Client: The target is a DUF1330 domain-containing protein from Desulfobacterales.

Target sequence: MAFIEPTGRQLKKLSEMKHEGPIVMVNLLKLKKGGGQESYAKYSDASLKIVQKIGGRVIYFGKYMMPVIGDGDWDGVLLVEYPSIEAFFEMVNSPEYKATVHHRSEALEDSRLWATRPIA

Starting nanobody: QVQLVESGGGLVQAGGSLRLSCAASGSVSVINVWGWYRQAPGKERELVAAIIIGDRTIYADSVKGRFTISRDNAKNTVYLQMNSLKPEDTAVYYCNFRNFNIGKVLSGPDAYWGKGTPVTVSS

The two are predicted to dock like this:
């Protein structure tokens, strides 16, 4: 089962969380063969400029190697810090982001996107 | 294509300070990292300081507490503030710039080197 786009229910639940301070989004990415890299590059070129504008930043980017425990088959792992939940939604709801997000959907065979609260 | 322009080197007395700059122009990606390296005559090039992903900084033990690496993203410029300079810091200093494209995880970063800026610290 592939998971590409968030549901309205999940986005609503996130928007209603009472959390102050930064969040880190954990992205697990599996790219489609035959053009997925190119499509994701178009998406990331545009979306990371928006992330920067709202005060976010990429704090980790890694190429997937193998599962040491469990299963999994990924291409990359990307951690993006946002200054707040509200900043994340400012991006997602922006016309600029909406104009580019289809490149992400076109690029991915599967993905995970987890919201986390940094402890350290 | 990325071009690097280094500046700020020169002759300084021991205990003095210098600030090196390196500006990138051309096709600069959103994700990029910087390093400063140095090479003294007859020695191998060594890492001095770096800003890596997540804006984490790395320093050689020999310069910790005396040198500070920083960046100005609006100017695509990295700086190396060198304080309490010693004759042992005499070298040619090189900036290193690496672009990343997340969508092309298999390609790796594009790496660029400055031409070097000499620093001489006199006793």
């Amino acid at each position: 089962m592939a998971f590409i786009e968030p549901t309205g229910r999940q986005l609503k639940k996130l928007s209603e969380m009472k959390h102050e301070g930064p969040i880190v989004m954990v992205n697990l990415l599996k790219l489609k063969k035959g053009g997925g890299q190119e499509s994701y590059a178009k998406y990331s070129d545009a979306s990371l400029k928006i992330v920067q504008k709202i005060g976010g930043r990429v704090i980790y980017f890694g190429k997937y190697m193998m599962p040491v425990i469990g299963d999994g088959d990924w291409d990359g792992v990307l951690l993006v810090e946002y200054p707040s939940i509200e900043a994340f939604f400012e991006m997602v709801n922006s016309p600029e982001y909406k104009a580019t997000v289809h490149h992400r959907s076109e690029a991915l065979e599967d993905s995970r996107l987890w919201a986390t609260r940094p402890i350290a | 294509q990325v071009q690097l322009v280094e500046s700020g080197g020169g002759l300084v007395q021991a205990g003095g300070s210098l600030r090196l700059s390196c500006a990138a122009s051309g096709s600069v990606s959103v994700i990029n990292v910087w390093g400063w390296y140095r090479q003294a005559p007859g020695k191998e090039r060594e890492l001095v300081a770096a800003i890596i992903i997540g804006d984490r900084t790395i320093y050689a033990d020999s310069v910790k507490g005396r040198f500070t690496i920083s960046r100005d993203n609006a100017k695509n410029t990295v700086y190396l503030q060198m304080n309490s300079l010693k004759p042992e810091d005499t070298a040619v200093y090189y900036c290193n710039f690496r672009n990343f494209n997340i969508g092309k995880v298999l390609s790796g970063p594009d790496a660029y080197w400055g031409k070097g800026t000499p620093v001489t610290v006199s006793s």

Consultant: Every structure and effect on binding here is a model's prediction, with no laboratory measurement behind it.

Client: Numbering sequentially along each chain, what does I31L+I53K do in the nanobody's CDR1 and CDR2?

Consultant: It is predicted to impair binding. Neither version has a reliable placement on the target, so contacts cannot explain why. The start remains the parent sequence, on which the next round builds.

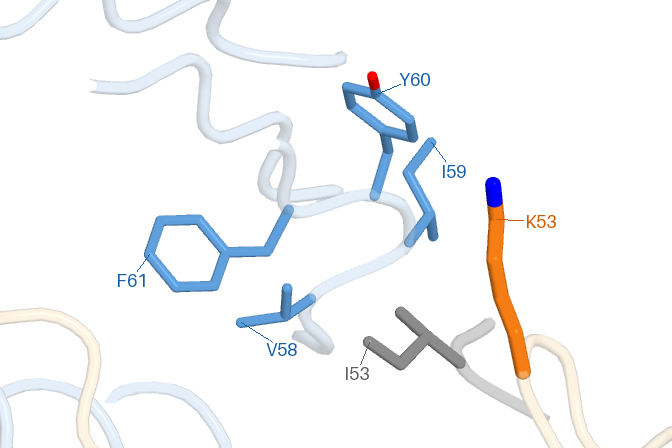
I53K near target Val58 to Phe61, with the old side chain gray, the new one orange and target residues blue. Only one of the repeated predictions is pictured each time, with dashes for its possible hydrogen bonds; the description keeps to bonds found in a majority of the models.

Client: What about G54S in CDR2?

Consultant: Predicted affinity is essentially unchanged. Adding a small hydroxyl side chain leaves the pose unresolved, and the parent sequence stays.

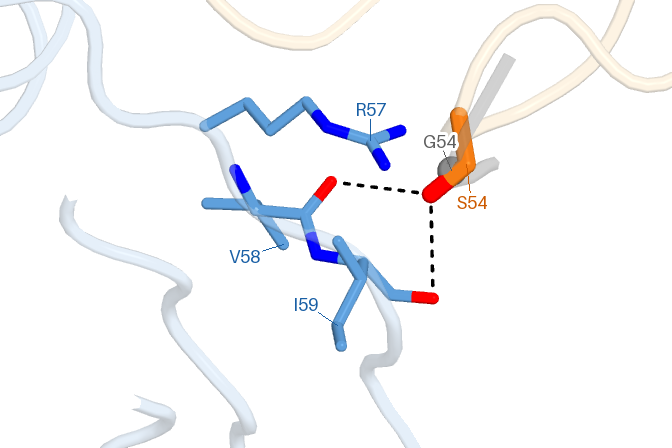
G54S beside target Arg57, Val58 and Ile59.

Client: And G103A in CDR3?

Consultant: The two are about level by the score. An extra methyl group yields no dependable pose, so glycine stays.

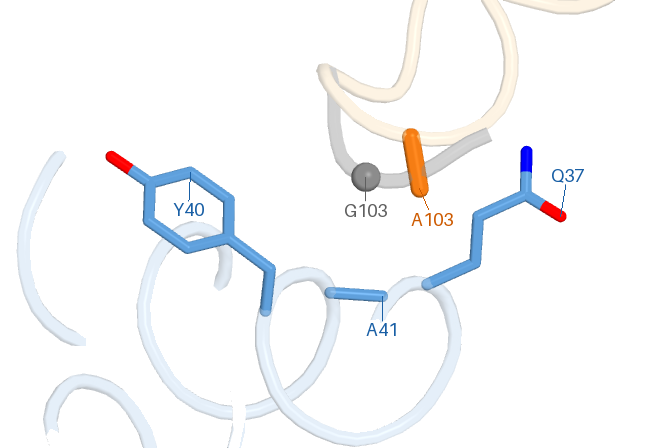
G103A with target Gln37, Tyr40 and Ala41.

Client: How does G103D fare?

Consultant: Predicted affinity is lower, and it is dropped. Since alanine is tolerated, aspartate's charge or size may be responsible, though there is no settled interface to check.

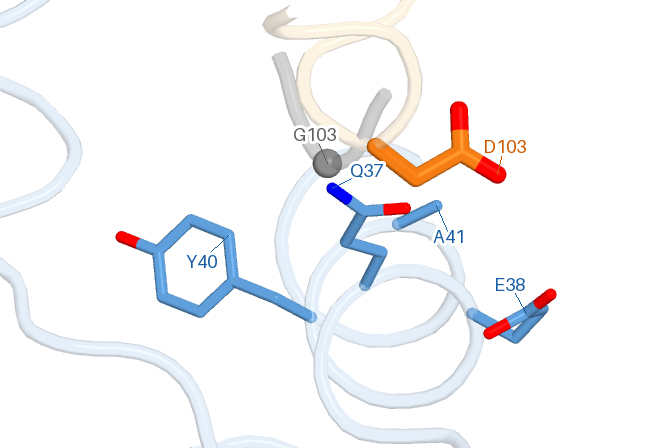
G103D near target Gln37, Glu38, Tyr40 and Ala41.

Client: What happens with G103E+K104D?

Consultant: The pair is inferior by the score and is set aside. CDR3 gains two acidic side chains and loses a basic one, but its position on the target remains uncertain.

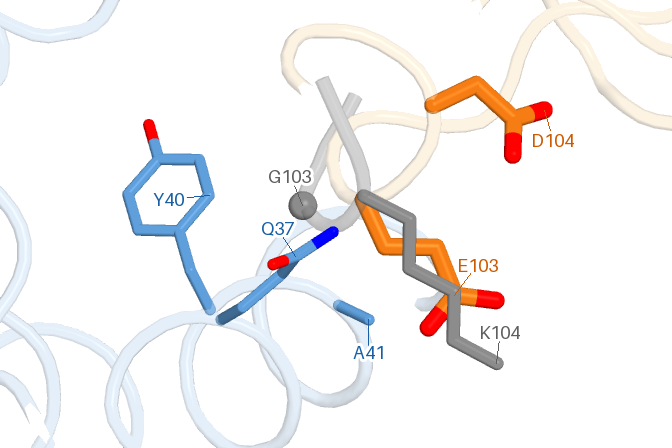
G103E+K104D with target Gln37, Tyr40 and Ala41.

Client: And D55E+I102L?

Consultant: Binding is predicted to stay about the same. The CDR2 substitution keeps its charge and the CDR3 substitution stays hydrophobic. No clear pose emerges, and neither is adopted.

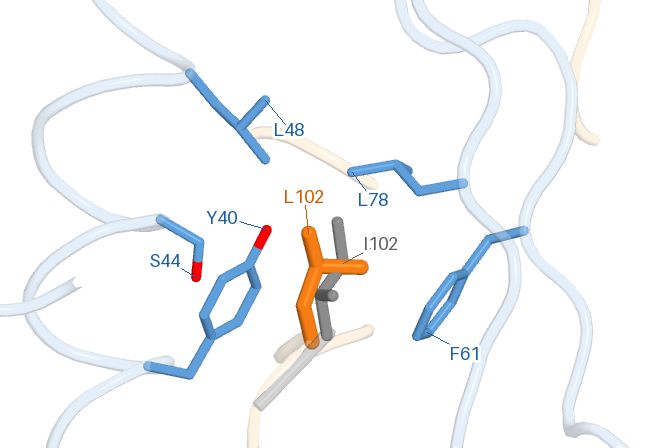
I102L among target Tyr40, Ser44, Leu48, Phe61 and Leu78.

Client: What does V30S+I31F do?

Consultant: It lowers predicted affinity, so the parent sequence stands. CDR1 becomes more polar at one position and bulkier at the next, with no trustworthy contacts to show which matters.

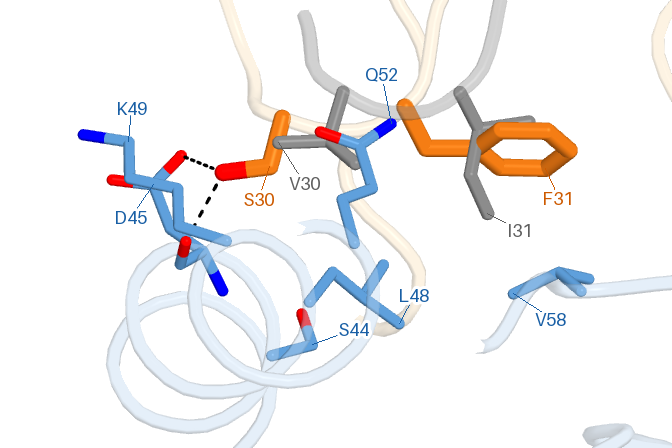
V30S+I31F near target Asp45, Leu48, Lys49 and Val58.

Client: How about G54D+G103H?

Consultant: This is predicted to impair binding and is discarded. Replacing glycines in CDR2 and CDR3 could restrict the loops, but that is conjecture while the binder has no defined placement.

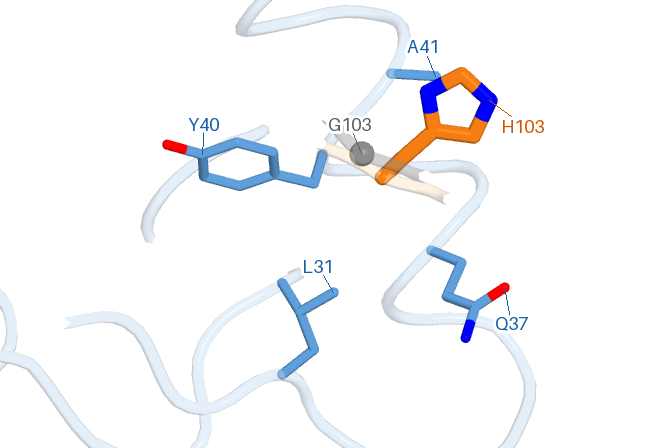
G103H with target Leu31, Gln37, Tyr40 and Ala41.

Client: And I102P+L106N in CDR3?

Consultant: Predicted affinity is far higher, and this becomes the parent sequence. A credible pose now appears. The binder's Pro102 nestles against target Tyr40, Ser44, Leu48, Phe61 and Leu78, a largely hydrophobic patch where helix meets strands. Its Asn106 hydrogen-bonds to target Asp75, which a leucine side chain cannot do. Proline may also stiffen the loop, but the round does not separate the two contributions.

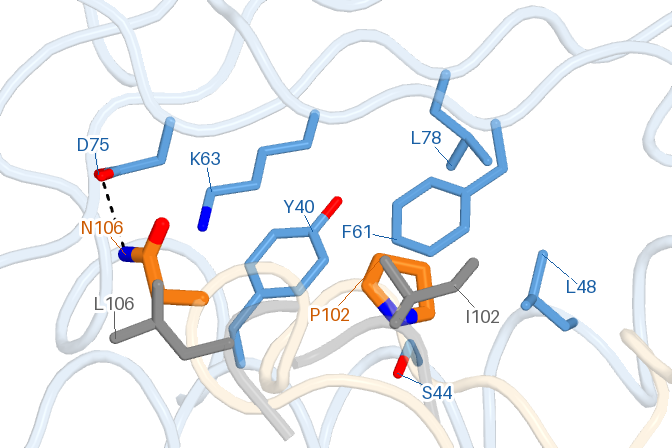
I102P+L106N with target Tyr40, Leu48, Phe61, Asp75 and Leu78.

Client: What comes of G103P+V105R?

Consultant: It is far inferior by the score and is not kept. In the parent sequence, Gly103 grazes target Leu31, Gln37, Tyr40, Ala41 and Ser44, while Val105 rests against target Phe61, Lys63 and Asp75. The variant has no reliable pose. Proline may distort the turn, or the long, charged arginine may suit valine's site poorly.

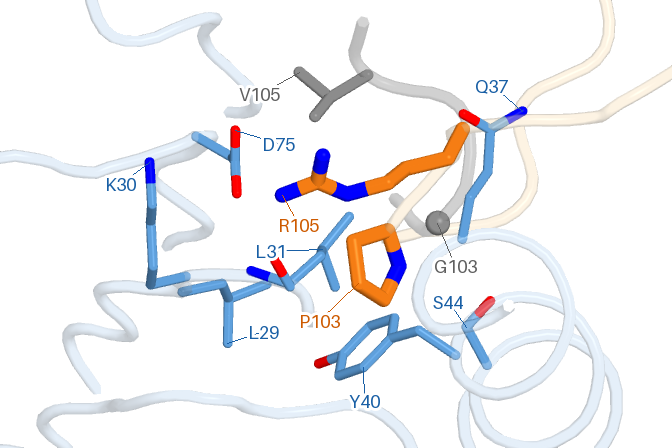
G103P+V105R laid onto the earlier design's pose, near target Leu31, Gln37, Tyr40 and Asp75.

Client: And G103A+V105S?

Consultant: Predicted affinity falls sharply, so the parent sequence stays. The pose becomes uncertain again. Serine may give up valine's nonpolar contact with target Phe61, or alanine may crowd the target helix. G103A alone is neutral only in the unplaced starting design, so it cannot be cleared here.

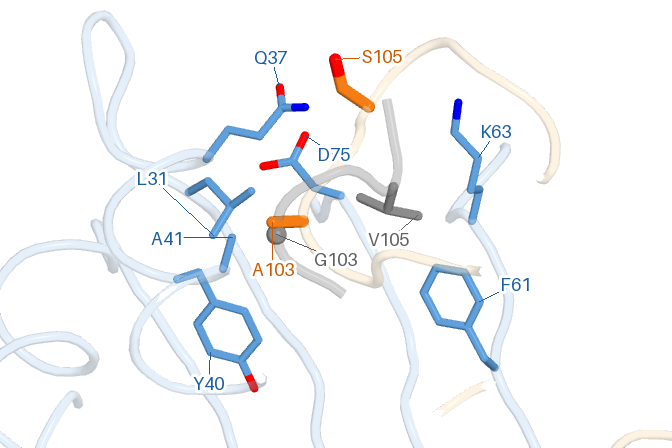
G103A+V105S with target Tyr40, Ala41, Phe61, Lys63 and Asp75.

Client: What does K104R do in CDR3?

Consultant: It makes no appreciable difference by the score and is not adopted. Arginine lies against target Gln37, which lysine only brushes, but that closer contact brings no evident gain.

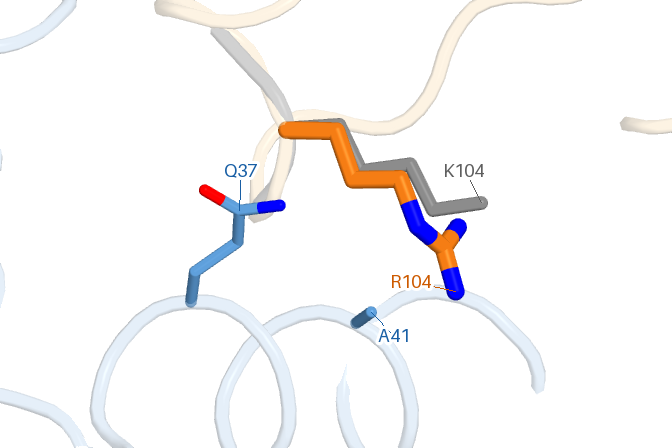
K104R beside target Gln37 and Ala41.

Client: How does I53L+N101R fare?

Consultant: It is predicted to impair binding severely and is dropped. The binder's Ile53 sits on target Ile59 and Tyr60, and its Asn101 touches target Ala41 while hydrogen-bonding to Ser44 and Asp45. The variant cannot be placed with confidence. Arginine may be too long to reproduce those bonds, although leucine could share the blame.

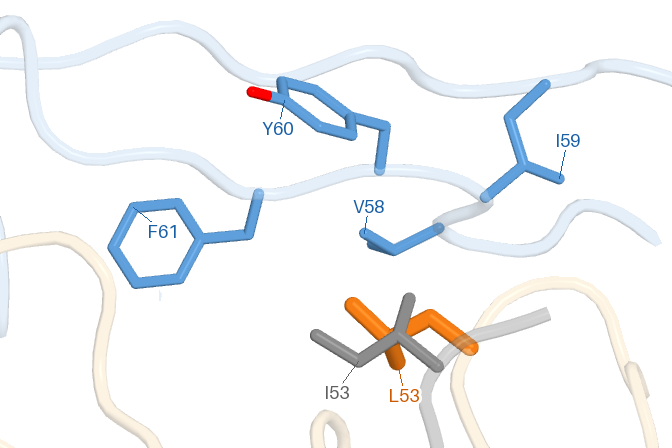
I53L near target Val58 to Phe61.

Client: What about K104Y?

Consultant: Predicted affinity is higher, and Tyr104 joins the parent sequence. Where lysine merely skims target Gln37, tyrosine packs against both Gln37 and Ala41. Given arginine's neutral result, the benefit plausibly comes from a broad ring covering this helical surface.

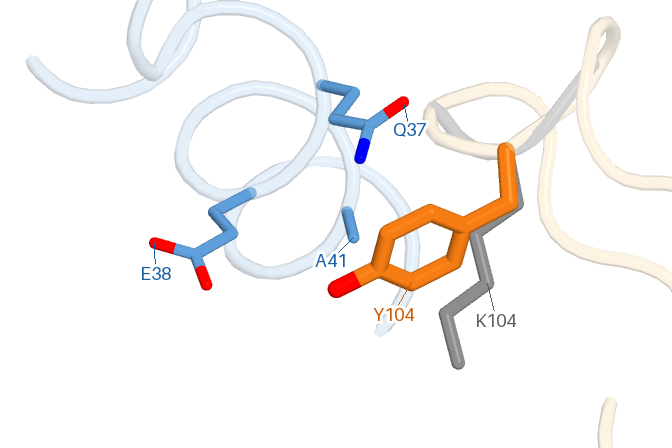
K104Y with target Gln37, Glu38 and Ala41.

Client: And P102I+V105A?

Consultant: This pair is far inferior by the score and is discarded. The binder gives up Pro102 in the hydrophobic patch and trims Val105, which meets target Phe61, Lys63, Asp75 and Gly76. No dependable pose survives, even with Asn106 present. Lost rigidity, lost packing or both could account for it.

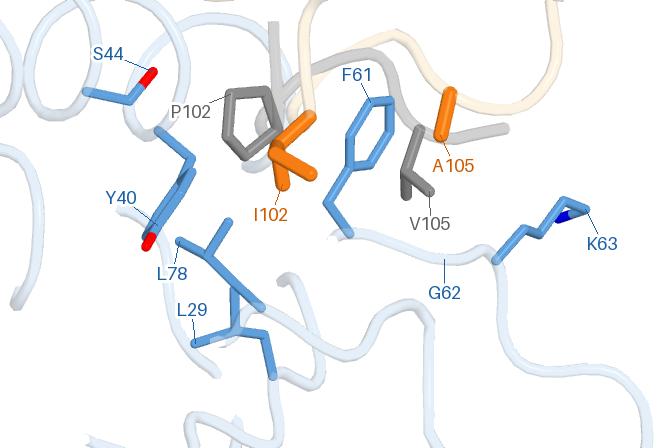
P102I+V105A among target Tyr40, Ser44, Phe61, Lys63 and Leu78.

Client: What happens with S29R+I53V?

Consultant: It is predicted to improve binding, and both enter the parent sequence. In CDR1, Ser29 has no consistent partner, whereas Arg29 forms a salt bridge with target Asp45. In CDR2, Val53 touches target Val58, Ile59 and Tyr60, just as isoleucine does by this stage. The new charge pair is a plausible reason, but neither substitution appears alone.

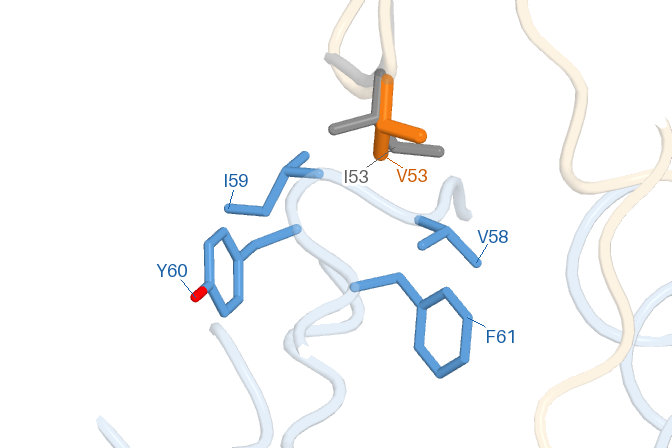
I53V beside target Val58 to Phe61.

Client: How about G103D+S107A?

Consultant: Predicted affinity is far lower, and the parent sequence stands. The binder's Gly103 lightly touches the target around Tyr40 and Ala41, and its Ser107 just reaches target Gln37, yet replacing them leaves the pose unresolved. Aspartate may lack room there, consistent with its earlier result, though the lost serine hydroxyl could also matter.

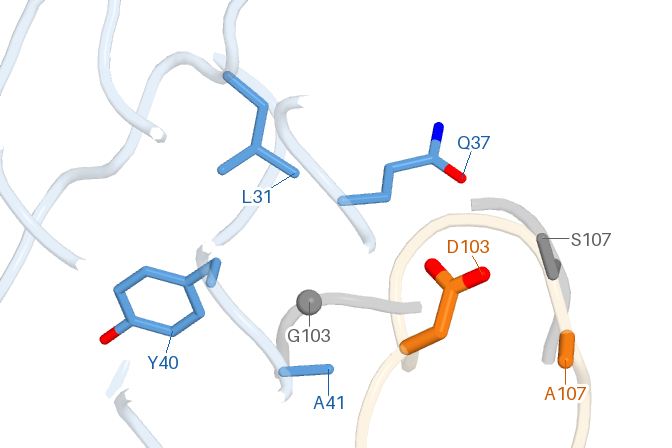
G103D+S107A near target Leu31, Gln37, Tyr40 and Ala41.

Client: Which design is best overall?

Consultant: The one carrying S29R+I53V+I102P+K104Y+L106N: QVQLVESGGGLVQAGGSLRLSCAASGSVRVINVWGWYRQAPGKERELVAAIIVGDRTIYADSVKGRFTISRDNAKNTVYLQMNSLKPEDTAVYYCNFRNFNPGYVNSGPDAYWGKGTPVTVSS

Its predicted affinity is far higher than the start's, and confidence in its modelled interface is moderate.

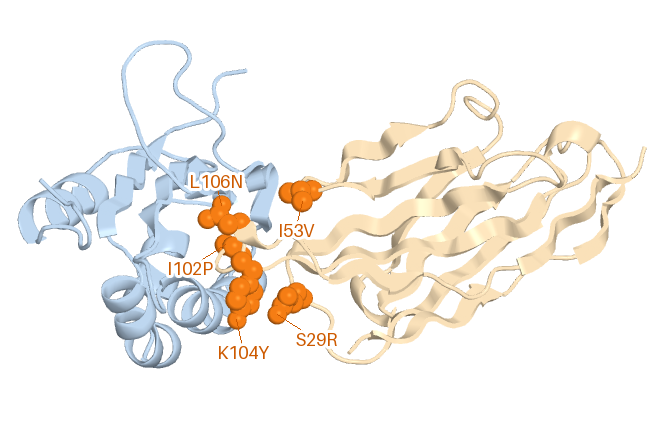
The final complex, with the target pale blue, the binder pale orange and side chains that differ from the start as orange spheres.

Client: What does this target want from a binder?

Consultant: The predictions favor a CDR3 that spans the target's helix and strands. Compact, nonpolar Pro102 occupies the patch between them, while the binder's Phe100 and Val105 also meet target Phe61. Short amides supply hydrogen bonds, from Asn101 to target Ser44, Asp45 and the Ala41 backbone, and from Asn106 to target Asp75. The binder's aromatic Tyr104 covers target Gln37 and Ala41, the only gain traced to a single substitution.

Around that loop, they favor positive Arg29 opposite target Asp45 and aliphatic side chains elsewhere: Val30 on target Leu48 and Lys49, Ile31 on target Leu48, Val58 and Phe61, and Val53 along target Val58 to Tyr60.

They also favor keeping the binder's Gly103, and particularly avoiding an acidic residue there. Replacing its Asn101, Pro102 or Val105 accompanies large predicted losses, though always in paired substitutions, so each one's share remains uncertain.